Refining a minibinder against a DUF2442 domain-containing protein

The target was a DUF2442 domain-containing protein, or possibly a single domain of it.

Target sequence: MSIPRLLKVTPREDRSLVLEYDSGERKVFDVNPYISGSWYGELGEIPYFNTVSVVSGGSGIAWPHGQDIAPHDLYELSVSC

The binding site combined target loops with parts of neighboring helices, and the binder was a helical miniprotein of 68 residues.

Starting binder: MSKLISEFKYEYNRLGFLTRKKIEKEVDGEFSEEKLLKTVKVVIDLVGDYYGELMELARELKKILEEQ

Here is the predicted structure of the unmutated complex.
Amino acid sequence: MSIPRLLKVTPREDRSLVLEYDSGERKVFDVNPYISGSWYGELGEIPYFNTVSVVSGGSGIAWPHGQDIAPHDLYELSVSC
Amino acid sequence: MSKLISEFKYEYNRLGFLTRKKIEKEVDGEFSEEKLLKTVKVVIDLVGDYYGELMELARELKKILEEQ
């Protein structure tokens, strides 16, 4: 099953992401469980967390230093809203 | 041993592409059994425990490889 194209990511103050897909789906992904270790721990700082963007033409998201989350996980583990 | 390495590689490949590129940069190379000990050490340092299967496999491999 292919993953729809991601059109927009909106970070929230609770460190979740609102994901809007070209399928019309709107989903929320909780990043908090990932925020540990030397790489992902940086996401705990809200100003940096807010720098997230859609990358690779809608295949996924990333933060400026290269933290990402696998597109399959992003879509499958998020919840519809 | 080869089963354990295969399971680790499967979980490793479920990481995001850019995160794998960061790991490759720290290891100075693509995934290989020759660099496996260095790879598991980098994974343990960079990635949090939420990737539970990956971290369990990495720690087990690290223990085995350091006994060699």

At the start, binder F17, L18 and T19 gathered around target D68, and binder D45 and L46 lay along target S38 and W39. Binder K22 also touched target W39, binder Y50 and Y51 met target Y34, and binder R14 formed a salt bridge with target D73. All structures and outcomes here were predicted by computer, and none was tested experimentally. Each trial made one mutation in the best binder so far, the running best.

Trial 1. The mutation was F to D at position 17, in the binder's second helix, where the backbone hydrogen-bonded to target D68. Predicted binding was essentially unchanged, and F17 stayed. Aspartate made the same bond, suggesting that the backbone mattered more here than the side chain.

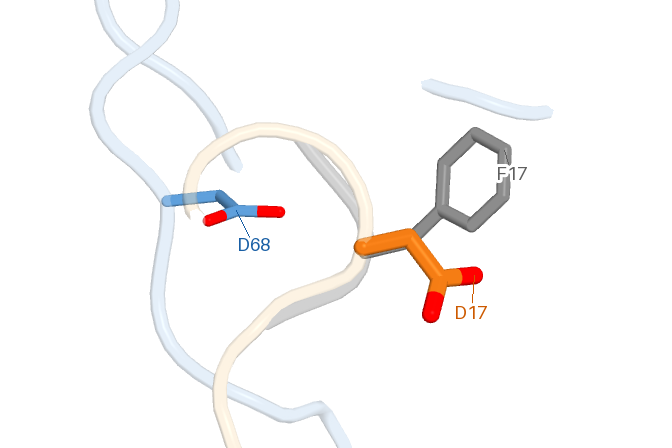
F to D at position 17 beside target D68, with the old side chain gray, the new one orange and target residues blue. Throughout, dashed lines are the polar contacts of just the one model drawn; some don't hold up in repeat predictions, and the text doesn't count them.

Trial 2. G to V at position 48 replaced a loop glycine that grazed target S36. The variant ranked worse and was dropped. Valine packed against target Y34 and Y40, but binder T19 lost its hydrogen bond to target W39, and binder D45 and L46 lost their backbone pairing with target S38 and W39. The added bulk probably pushed these partners out of alignment.

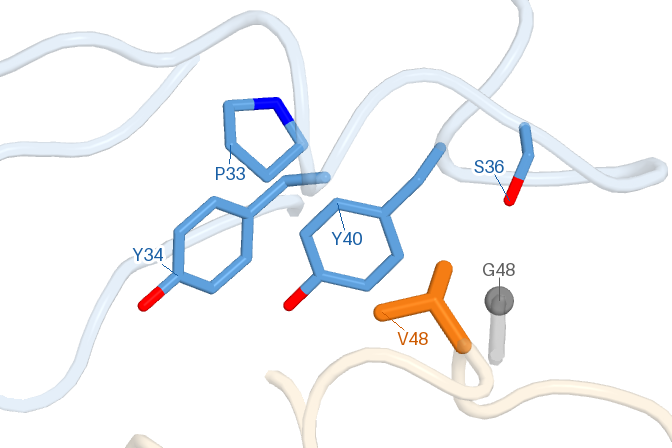
G to V at position 48, with target P33, Y34, S36 and Y40.

Trial 3. L to K at position 46 changed a third-helix leucine that rested on target W39 and hydrogen-bonded to it, backbone to backbone. The mutation was predicted to be harmless but brought no gain, so L46 remained. Lysine kept both interactions, perhaps because its long hydrocarbon stem could stand in for leucine.

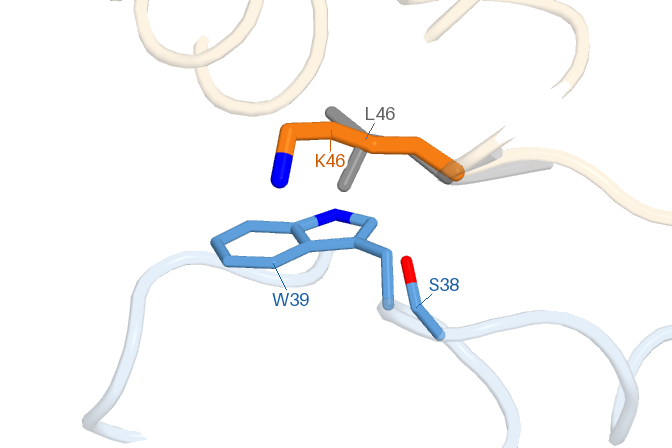
L to K at position 46, with target S38 and W39.

Trial 4. G to K at position 16 added a long, charged side chain where a loop glycine lightly touched target D68, I69 and A70. Predicted binding was sharply reduced, and glycine was kept. The variant could not be placed reliably on the target. This loop may have needed glycine's small size or its unusual backbone freedom.

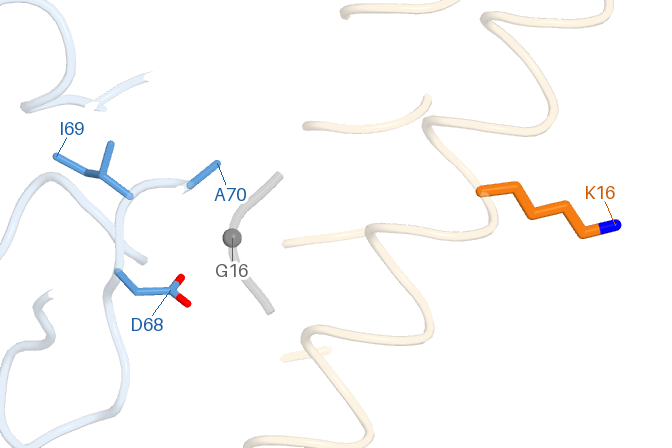
G to K at position 16, overlaid on the earlier design's pose, with target D68, I69 and A70.

Trial 5. In the same loop, L to E at position 15 replaced a leucine that only brushed target A70. The design ranked far worse and was discarded. No dependable binding arrangement emerged. So faint a contact did not explain the loss, though a charge might have disrupted hydrophobic packing that supported the loop.

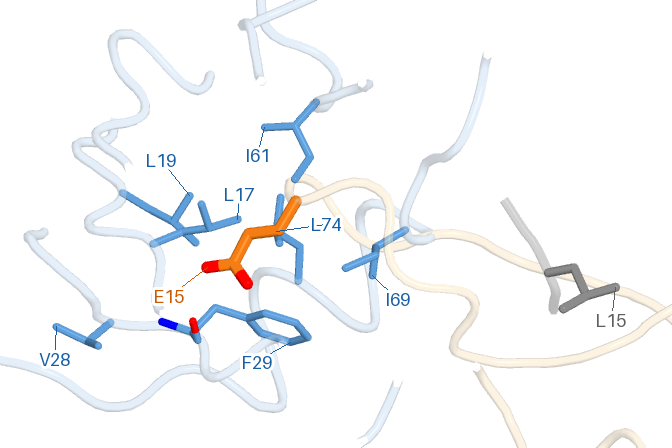
L to E at position 15, overlaid on the earlier design's pose, with target residues including I61, I69 and L74.

Trial 6. T to R at position 19 altered a second-helix threonine that hydrogen-bonded to target W39, Y40 and D68 and leaned on Y40. Predicted affinity decreased steeply, so T19 stayed. The variant's position on the target was uncertain. Arginine was probably too large for a spot where a small hydroxyl-bearing residue reached several partners.

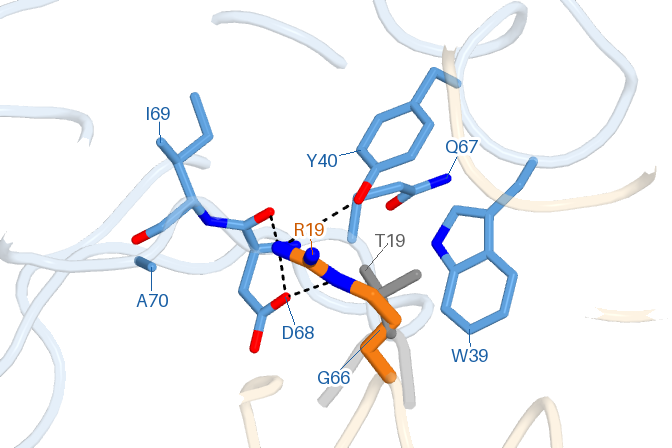
T to R at position 19, with target residues including W39, Y40 and D68.

Trial 7. L to N at position 18 changed a second-helix leucine that lay against target G66 and D68 and bonded to D68 through its backbone. Predicted binding improved, making this the running best. Asparagine preserved those contacts and added a hydrogen bond to the backbone of target G66, whose polar groups likely suited an amide. Elsewhere, binder L46 gained a backbone bond to target S38, while binder V47 gained one to target S36 and packed against target Y40.

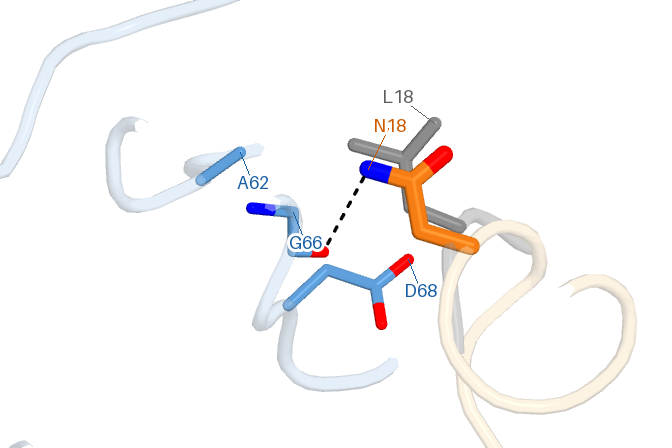
L to N at position 18, with target A62, G66 and D68.

Trial 8. L to D at position 46 replaced the leucine resting on target W39, its backbone now paired with both S38 and W39. The mutation was predicted to be harmful and was not kept. Aspartate retained these contacts and added a hydrogen bond to target S38, but binder V47 lost hold of target S36 and Y40, and binder R14 lost a hydrogen bond to target H72. A short, charged side chain was probably a poor neighbor for the tryptophan ring.

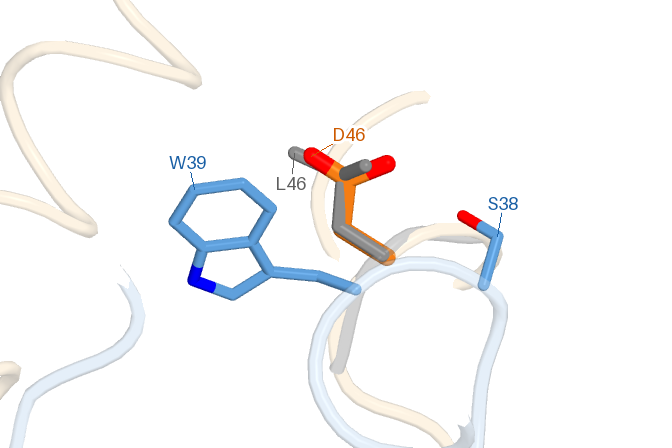
L to D at position 46, with target S38 and W39.

Trial 9. F to Y at position 17 added a hydroxyl to the residue whose backbone bonded to target D68. The variant ranked about the same, leaving the running best as it was. That bond persisted, although the one from binder V47 to target S36 disappeared. Again, the side chain here seemed to matter little.

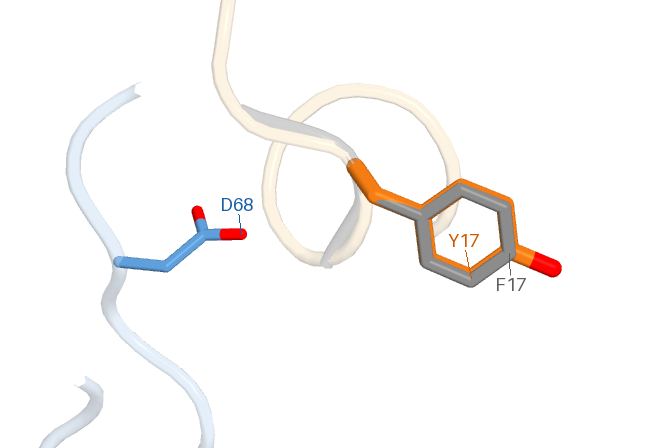
F to Y at position 17, with target D68.

Trial 10. L to I at position 46 swapped in an isomer of the leucine that touched target W39 and paired with the backbone of S38 and W39. Predicted affinity decreased, and leucine stayed. Isoleucine still touched W39 but lost both backbone bonds. Binder T19 also lost its bond to target W39, and binder T19 and V47 no longer packed against target Y40. Branching right beside the backbone may have hindered a close approach.

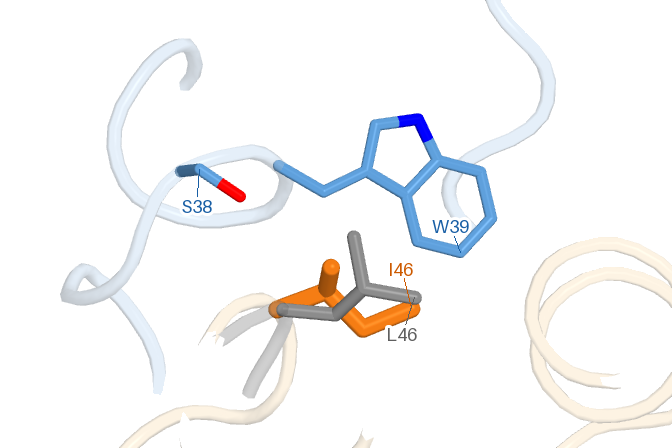
L to I at position 46, with target S38 and W39.

Trial 11. Y to V at position 50 shrank a loop residue that sat against target Y34. This design ranked better and became the running best. Valine contacted both target P33 and Y34, suggesting that a compact hydrophobic group fitted there well. The gain came although binder T19 stopped packing against target Y40, and binder L46 and V47 lost their backbone bonds to target S38 and S36, respectively.

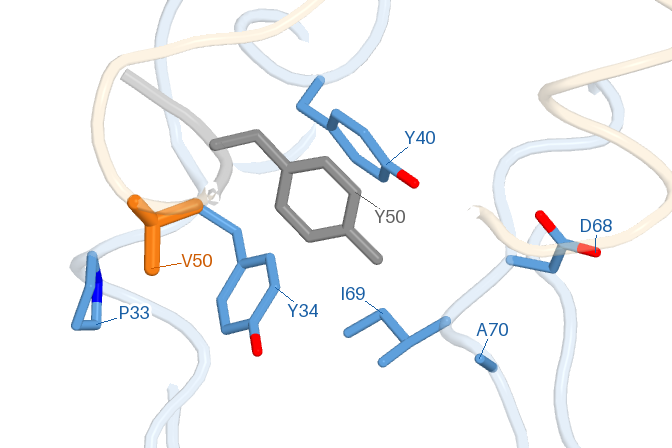
Y to V at position 50, with target residues including P33, Y34 and Y40.

Trial 12. K to Q at position 22 removed the charge from a second-helix residue lying against target W39. The mutation was predicted to be helpful and was carried forward. Glutamine touched the same tryptophan, so the contacts did not explain the gain. A neutral side chain may have been easier to shield from water.

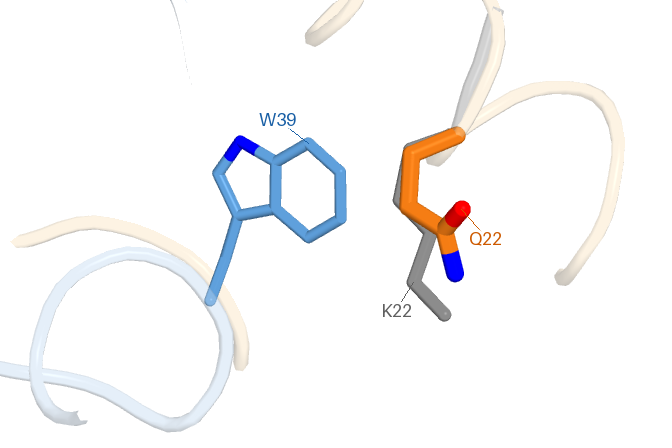
K to Q at position 22, with target W39.

Trial 13. Q to N at position 22 shortened that neighbor of target W39 by one carbon. Predicted binding was reduced, so Q22 remained. Asparagine still reached the ring, but perhaps covered it less well.

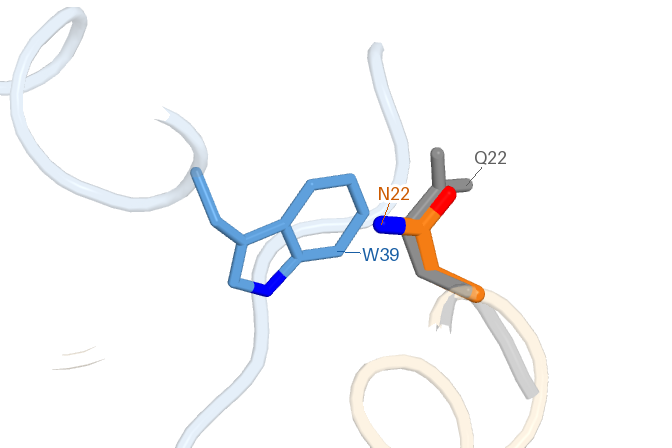
Q to N at position 22, with target W39.

Trial 14. L to M at position 46 replaced the leucine that still packed against target W39 and paired with its backbone. Predicted affinity increased, and M46 joined the running best. The contacts were the same, leaving the cause uncertain. A long, unbranched side chain may have molded to the ring more easily, which would also fit the tolerance of lysine and the penalties for aspartate and isoleucine.

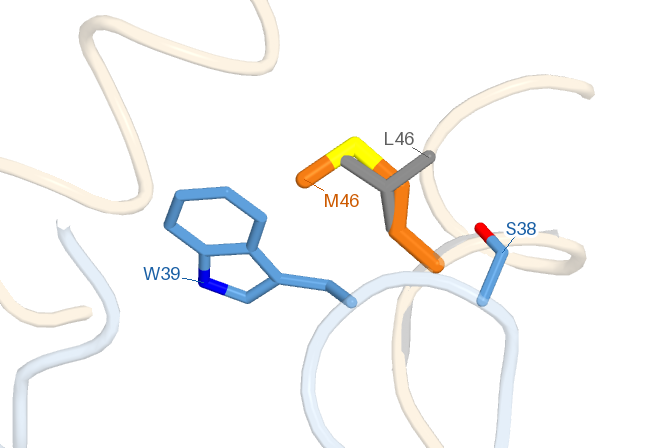
L to M at position 46, with target S38 and W39.

Trial 15. V to L at position 50 enlarged the residue nestled against target P33 and Y34. The variant ranked far worse, and V50 stayed. Leucine kept P33 but lost Y34, and binder Y51 lost a hydrogen bond to target Y40, although binder R14 gained one to target H72. Since valine also outranked tyrosine, its compact shape probably seated this loop best.

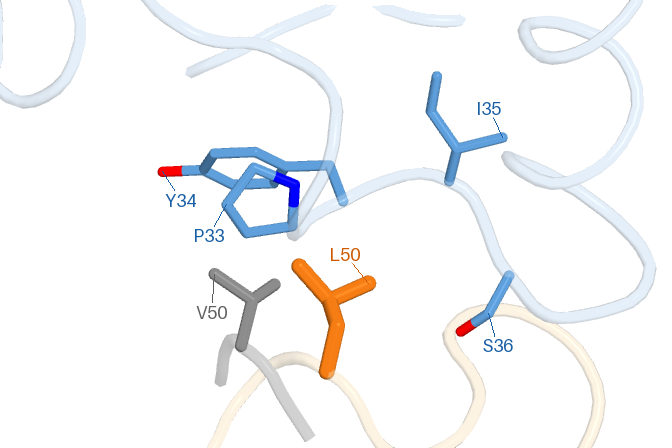
V to L at position 50, with target P33, Y34, I35 and S36.

Trial 16. V to A at position 47 trimmed a loop residue that packed against target Y40. Predicted binding was greatly reduced, so valine was retained. Alanine made no lasting target contact, and binder M46 lost its backbone pairing with target W39, while binder R14 gained a bond to target H72. Valine's packing likely steadied the adjacent backbone.

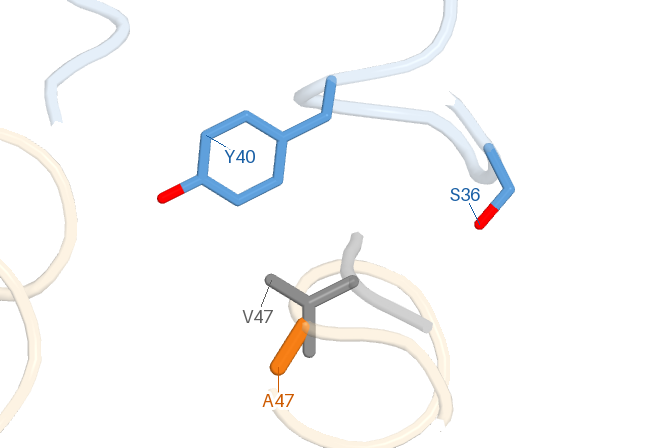
V to A at position 47, with target S36 and Y40.

Trial 17. F to D at position 17 was tried again, now in the updated running best, where the backbone still bonded to target D68. Predicted binding was about unchanged, and F17 was kept. The bond survived, and new contacts from binder R14 to target H72 and binder Y51 to target Y40 brought no evident benefit.

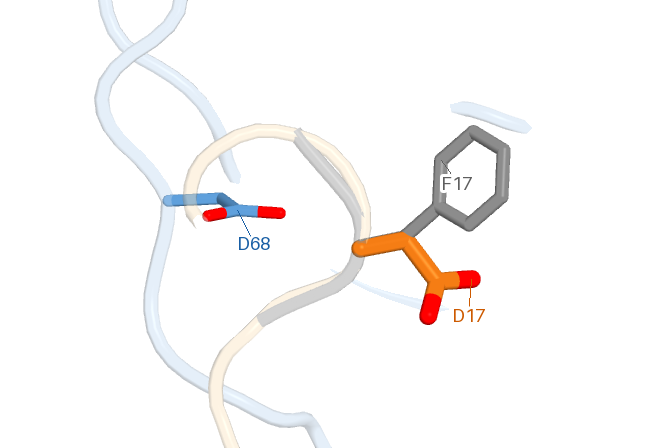
F to D at position 17, with target D68.

Trial 18. L to V at position 15 put a smaller hydrophobic residue in place of the loop leucine that skimmed target A70. The mutation was predicted to be very harmful and was rejected. Valine made the same faint contact, so the interface offered no explanation. Together with the glutamate result, this suggested that leucine's particular shape supported the binder's local structure.

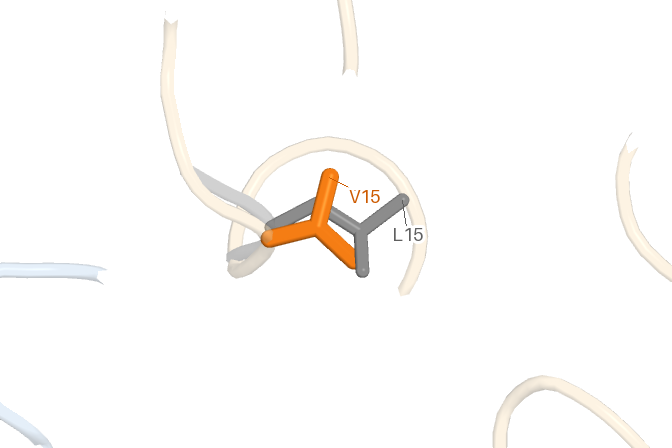
L to V at position 15 of the binder.

The best design overall came from trial 14. It carried L to N at position 18, K to Q at position 22, L to M at position 46 and Y to V at position 50. It ranked far better than the start, and its interface was predicted with confidence.

Final binder: MSKLISEFKYEYNRLGFNTRKQIEKEVDGEFSEEKLLKTVKVVIDMVGDVYGELMELARELKKILEEQ

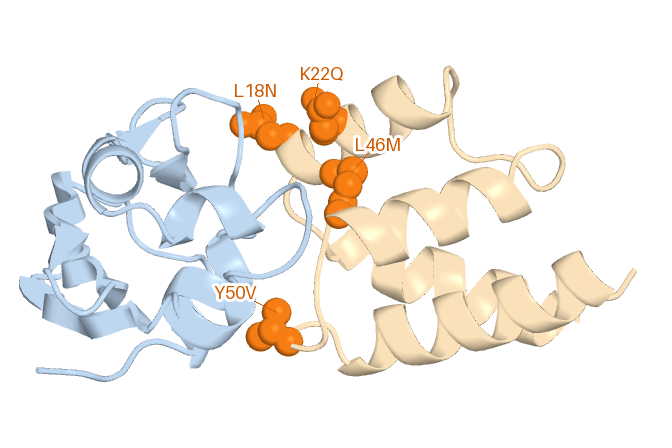
The whole final complex, with the target pale blue, the binder pale orange and side chains that differ from the start as orange spheres.

The predictions favored a binder that met target D68 with the backbone of positions 17 to 19. Asparagine at 18 reached the backbone of target G66, and a small threonine at 19 linked target W39, Y40 and D68, while position 17 accepted aromatic or acidic side chains. Around target W39, they favored glutamine at binder position 22 and flexible methionine at 46, with the backbone of binder D45 and M46 paired to target S38 and W39. Compact valines at binder positions 47 and 50 suited target Y40 and the P33 and Y34 patch, respectively, with binder Y51 alongside.

The predictions argued against replacing binder L15 or G16, adding bulk at 19, 48 or 50, shortening 22 or 47, and placing aspartate or isoleucine at 46. They also disfavored new side-chain packing that came at the cost of the backbone pairing with target W39.